Biochemist: The target is an HPr family phosphocarrier protein, with this sequence: MITKKLKVLNRAGIHARPAALIAQTANKFSSNLMFKKDNAEINAKSIMGIITMSAGYDTELILTAEGDDAAEAVAAIELLFTGKFEEE

The starting binder is this nanobody: QVQLQESGGGLVQPGGSLRLSCAASGGSVSNYIMSWVRQAPGEGREWVSSILWITGSIFYADSVKGRFTIARDNVKNTLYLLMDSLKSDDTAVYYCAKLNIRSITKLERHWGQGTQVTVSS

Predicted starting complex, target first:
């Protein structure tokens, strides 16, 4: 199991478009991918789960991955966060 | 198109050290996660370590944490694995692998030829 702390760096936060990018990317990988925010776990492959997570600017999330492609999945999602979901 | 060539394997005693290299040629690796994967005789491939090239984010398998160090050299387009405190369990062929994580349509891993590491007393 691999974990990575991620921070929302775009000012608009994780609204519908970033959520779609995250879910689309996550669905390319076979690993189980979950965000943790506060005490909630959110399926990173679920666009509606991610939208409902309602993560705003500067929010820290923990991504957990389990499976044969876990490191690659985490790296791909990390790149979306550091790139601010191509919004800035 | 990016070609991978591993080197640096060899025979070492337990407790010894080796540095593996994986030279990448034929293109940029900035869109890639680069990995070391090993395979002992008669076993499946075991992921060892990865680095996301552009950010430098690093991941290790629990079995190698604290003993192995992954690194990159952007000038030489070369991935390294510094192996310390080697154990007989580390005996395997070590492969360098790349995966383009910006590709929208398919995730294809590409492998080098491998380099043998043998840890024996």

Structural biologist: Every structure and every effect on binding here is a computed prediction, not a measurement.

Biochemist: The first binder mutant has S to T at position 57 and R to P at position 102. What happens?

Structural biologist: S57, in CDR2, hydrogen-bonds to target K4 and E78, and R102, in CDR3, rests against target L79. The mutant is predicted to bind worse. P102 still meets L79, but T57 loses the K4 bond, and binder S103 loses its backbone bond to target K28. Either loss could matter.

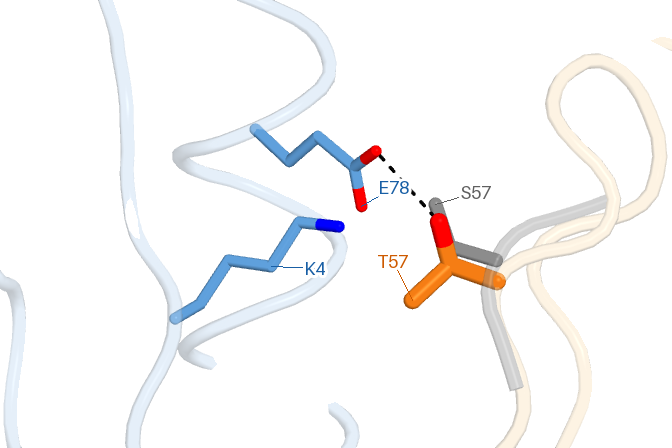
S to T at position 57 beside target K4 and E78, with the old side chain gray, the new orange and target residues blue. In every panel, a dashed line is a polar contact in that particular model; the text goes by what most predictions agree on, which may be fewer bonds.

Biochemist: What about L to N at position 107 with R to Y at position 109?

Structural biologist: In CDR3, L107 lies against target K28 and F29, and R109 forms a salt bridge with target E72. Predicted affinity decreases sharply, and the binder cannot be placed reliably. Removing a hydrophobic contact and a charge pair together may be too costly.

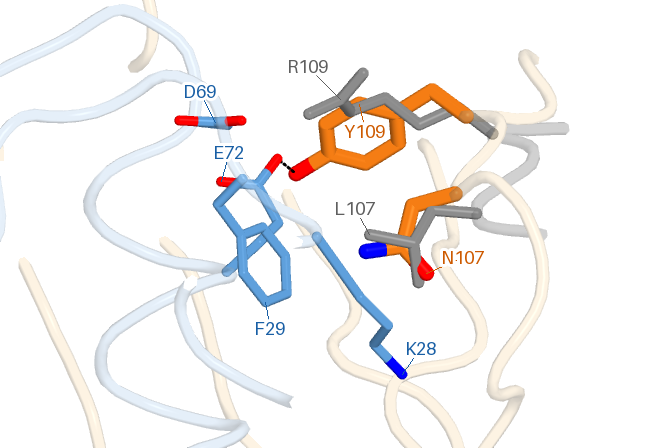
The substitutions at positions 107 and 109, with target K28, F29, D69 and E72.

Biochemist: And I to V at position 33 with I to P at position 104?

Structural biologist: I33, in CDR1, touches target E72 and A75, while I104, in CDR3, makes a backbone hydrogen bond to target K28. Predicted affinity increases, making this the running best. V33 keeps the E72 contact, P104 only grazes K28, and binder R109 gains a bond to target D68's backbone. That may outweigh binder T55 losing its bond to target E78 and R102 easing off target L79, but neither substitution can be credited alone.

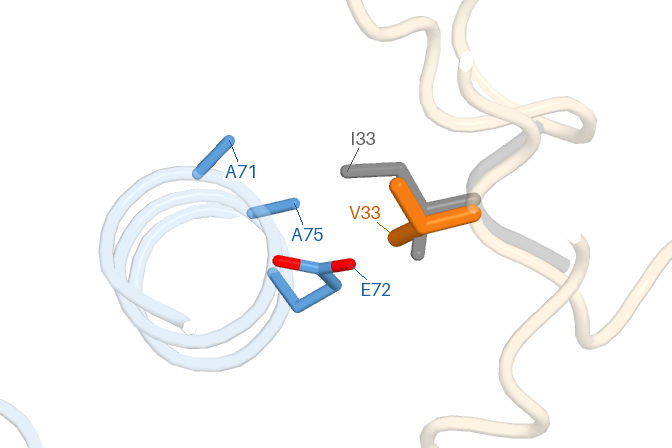
I to V at position 33, with target A71, E72 and A75.

Biochemist: Building on that, what do F to Y at position 59 and R to G at position 102 do?

Structural biologist: Framework F59 covers target I2, A71, V74 and A75; R102 just brushes target L79. The modelled interaction gets weaker. Y59 bonds to target E78 but leaves A75, G102 has no lasting contact, and binder R109's bond to target D68 disappears. Glycine may loosen the loop, or a hydroxyl may suit this nonpolar patch poorly.

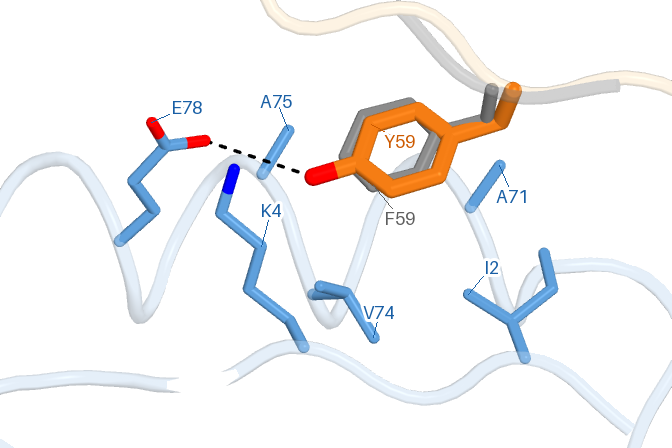
F to Y at position 59, with target I2, A71, V74, A75 and E78.

Biochemist: How about L to V at position 52 and R to H at position 109?

Structural biologist: L52, in CDR2, sits on target A75, and R109 pairs with target D68 and E72. This is a much poorer predicted binder, with no dependable placement. Histidine, shorter and mostly uncharged, probably cannot bridge those acids, though valine may also contribute.

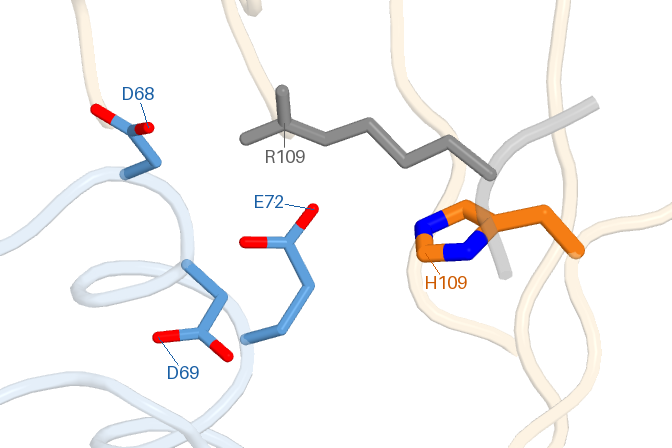
R to H at position 109, with target D68, D69 and E72.

Biochemist: And I to Y at position 54 plus S to Y at position 103?

Structural biologist: I54, in CDR2, skims target L79; S103, in CDR3, has its backbone bond to target K28. Predicted affinity decreases greatly. Y54 still only skims L79, Y103 makes no stable contact, and binder R109 loses its bond to target D68's backbone. CDR2 gains contacts with target E78, so the trouble may be a bulky ring disturbing CDR3.

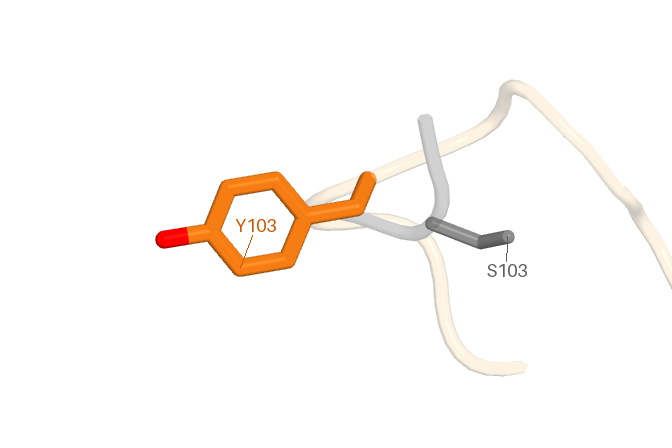
S to Y at position 103, with the old binder overlaid on the new pose.

Biochemist: What comes of S to T at position 57 with L to F at position 99?

Structural biologist: S57 bonds to target K4 and E78, and L99, in CDR3, touches target E72. The mutant is predicted to bind far worse. F99 reaches target F29 as well as E72, but T57 again loses K4. Threonine's extra methyl may hinder its hydroxyl from serving both partners.

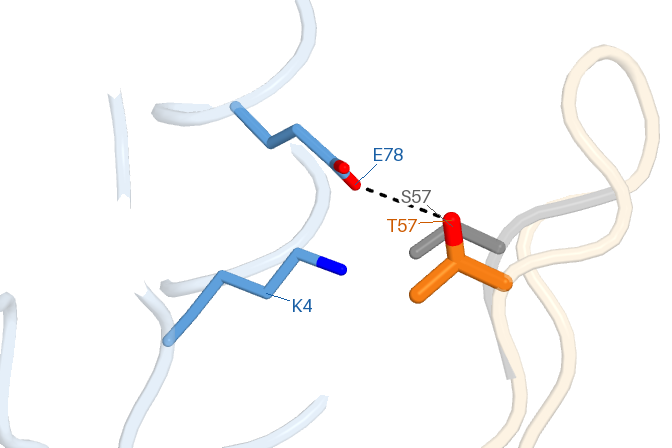
S to T at position 57, with target K4 and E78.

Biochemist: And S to T at position 57 with S to G at position 103?

Structural biologist: S57 holds target K4 and E78, and S103 holds target K28. The modelled interaction gets much weaker. T57 retains only E78, and G103 has no persistent contact. The recurring loss of the K4 bond casts suspicion on threonine, although it never appears alone.

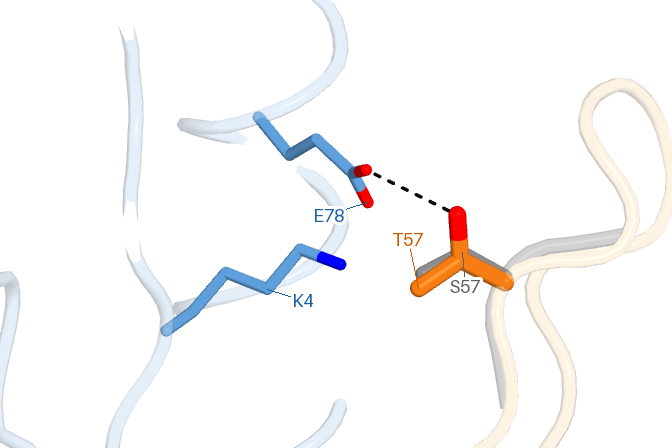
S to T at position 57, beside target K4 and E78.

Biochemist: What about V to Y at position 33 and L to W at position 107?

Structural biologist: V33 meets target E72, and L107 meets target K28 and F29. Predicted affinity decreases steeply, and no trustworthy arrangement emerges. Both replacements are much larger, so crowding is plausible.

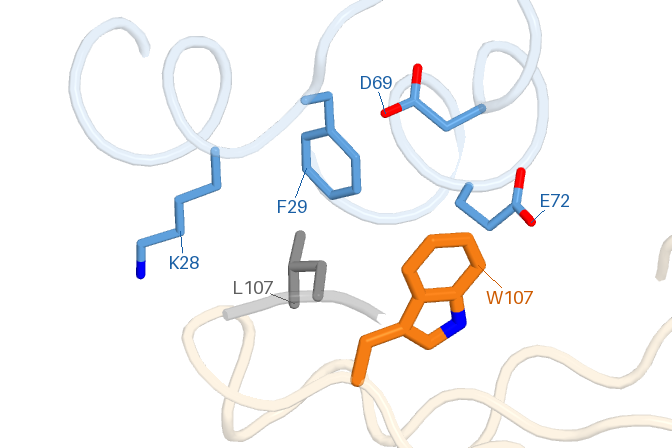
L to W at position 107, with target K28, F29, D69 and E72.

Biochemist: How does L to M at position 52 with S to Y at position 57 fare?

Structural biologist: L52 contacts target A75, and S57 links target K4 and E78. It is a far poorer predicted binder, too uncertainly placed to read contacts. Tyrosine probably cannot fit where serine does; methionine's share is unknown.

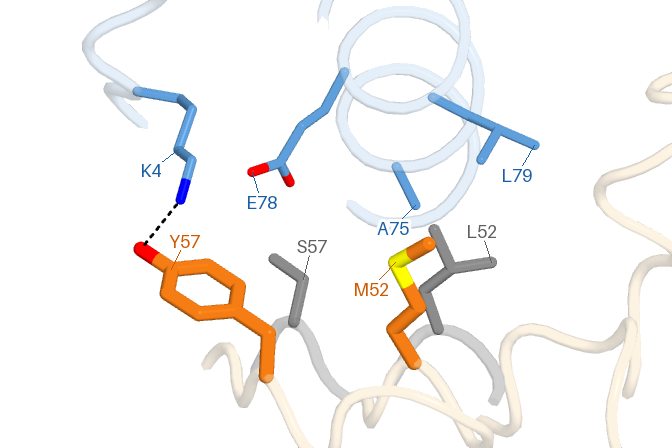
The substitutions at positions 52 and 57, with target K4, A75, E78 and L79.

Biochemist: And L to I at position 52 with L to I at position 107?

Structural biologist: L52 leans on target A75, and L107 on target K28 and F29. The mutant is predicted to bind much worse, again without a reliable pose. Isoleucine is similarly hydrophobic but branches nearer the backbone, so shape seems to matter at one or both sites.

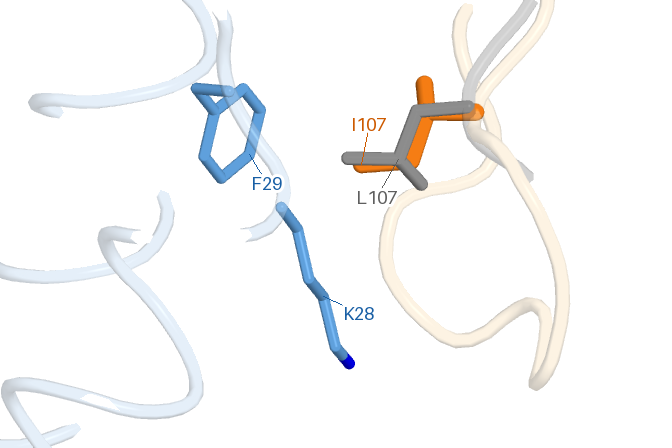
L to I at position 107, overlaid on the earlier design's pose, with target K28 and F29.

Biochemist: What about L to F at position 99 and K to D at position 106?

Structural biologist: L99 touches target E72, while K106, also in CDR3, has no regular target partner. The modelled interaction gets stronger, and this becomes the running best. F99 adds target F29, and D106 remains unengaged. Binder T55 regains target E78, and binder I101 and R109 settle against target A75 and E72 respectively, while L107 draws away from target K28 and F29. Aromatic packing may help, but F99 also appears in a much poorer predicted binder alongside T57, so its partner substitution seems to matter.

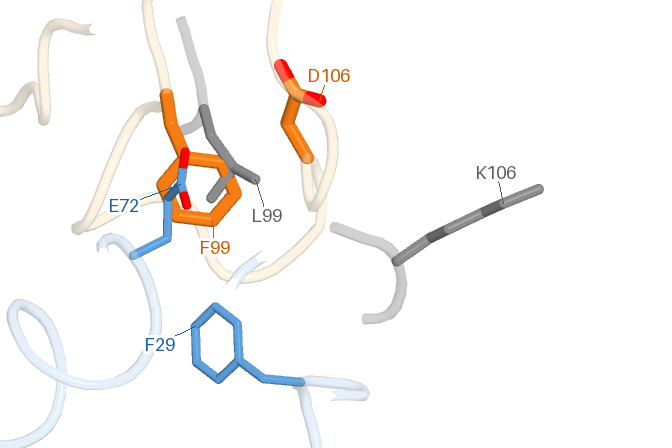
The substitutions at positions 99 and 106, with target F29 and E72.

Biochemist: From there, what do I to N at position 54 and S to G at position 103 do?

Structural biologist: I54 hardly reaches target L79, and S103 now lacks a stable contact. Predicted affinity decreases sharply, leaving no credible pose. The contacts don't explain this; altered loop shape is one possibility.

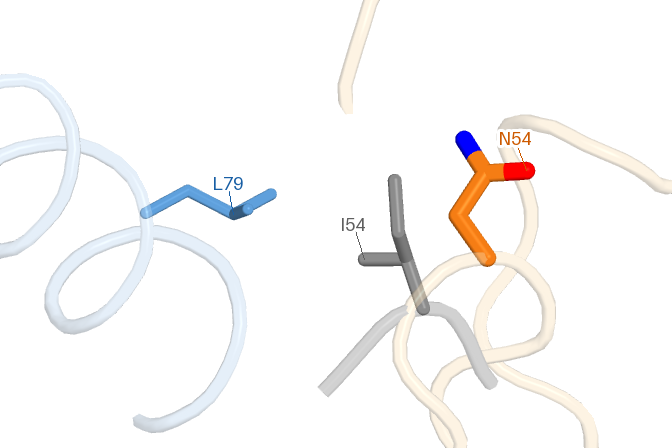
I to N at position 54, with target L79.

Biochemist: And I to N at position 54 with L to F at position 107?

Structural biologist: I54 and L107 only graze target L79 and K28, respectively. The mutant is predicted to bind far worse. F107 rests on K28, but N54 finds no partner, binder T55 and S57 lose their bonds to target E78, and binder I101 leaves target A76. Perhaps I54 helps hold CDR2 in position.

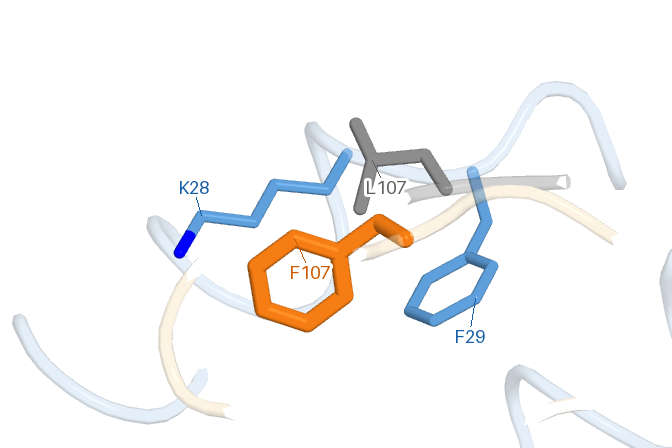
L to F at position 107, with target K28 and F29.

Biochemist: How about T to S at position 55 with L to F at position 107?

Structural biologist: T55 hydrogen-bonds to target E78, and L107 brushes target K28. This is a poorer predicted binder. F107 again lies against K28, while S55 scarcely reaches E78. Threonine's methyl may orient its hydroxyl, though a cost from F107 cannot be excluded.

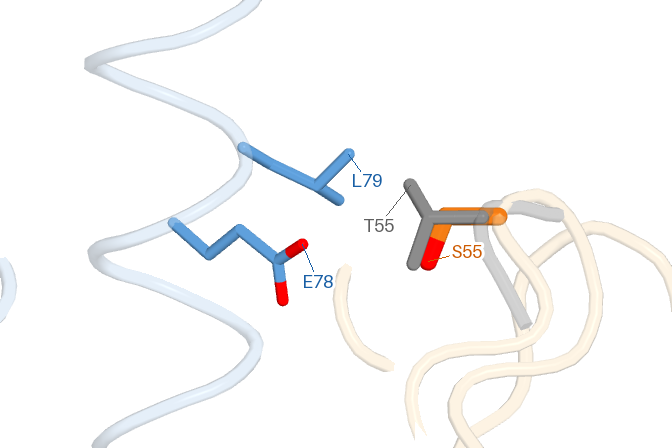
T to S at position 55, with target E78 and L79.

Biochemist: And V to S at position 33 with F to L at position 59?

Structural biologist: V33 touches target E72, and F59 covers target I2, A71 and V74. Predicted affinity decreases. S33 merely skims target A75, L59 loses A71, and binder L52 and T55 lose their holds on target A75 and E78. The smaller side chains probably leave the interface underfilled.

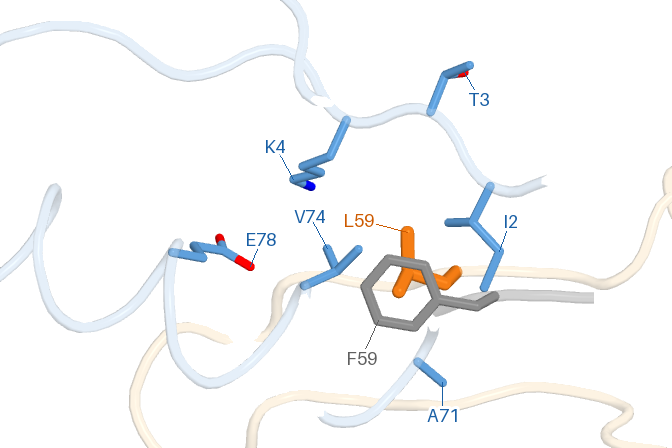
F to L at position 59, with target I2, A71 and V74 among its neighbours.

Biochemist: Which design is best overall?

Structural biologist: The one carrying V33, F99, P104 and D106. It is predicted to bind far better than the start, with moderate confidence in its modelled interface. Its sequence is: QVQLQESGGGLVQPGGSLRLSCAASGGSVSNYVMSWVRQAPGEGREWVSSILWITGSIFYADSVKGRFTIARDNVKNTLYLLMDSLKSDDTAVYYCAKFNIRSPTDLERHWGQGTQVTVSS

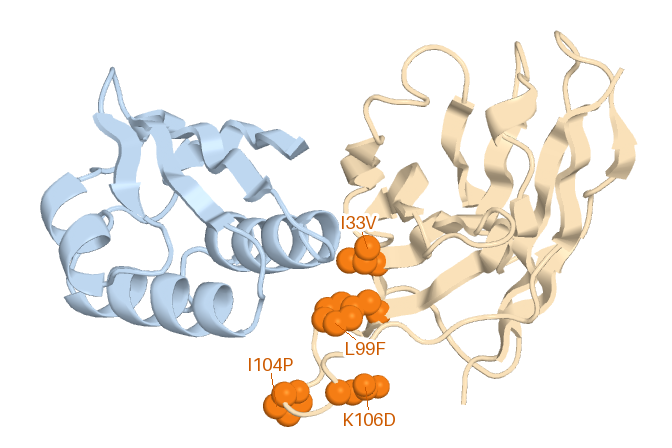
The final complex, with the target pale blue, the binder pale orange and side chains differing from the start as orange spheres.

Biochemist: So what does this target want from a binder?

Structural biologist: The predictions favor hydrophobic cover over a largely helical surface: binder W47 and F59 on the patch of target I2, A71 and V74, binder L52 and I101 around target A75 and L79, and the binder's compact V33 and aromatic F99 beside target E72, with F99 reaching target F29. They also favor polar partners: positively charged binder R109 for target D68 and E72, little S57 for target K4 and E78, and T55's hydroxyl for E78.

Since the substitutions come in pairs, individual warnings are tentative. The predictions disfavor replacing binder R109, enlarging S57, reshaping L52 or L107, altering F59, or making position 33 bulky or polar. They also favor keeping binder I54 and S103, even though these hardly contact the target.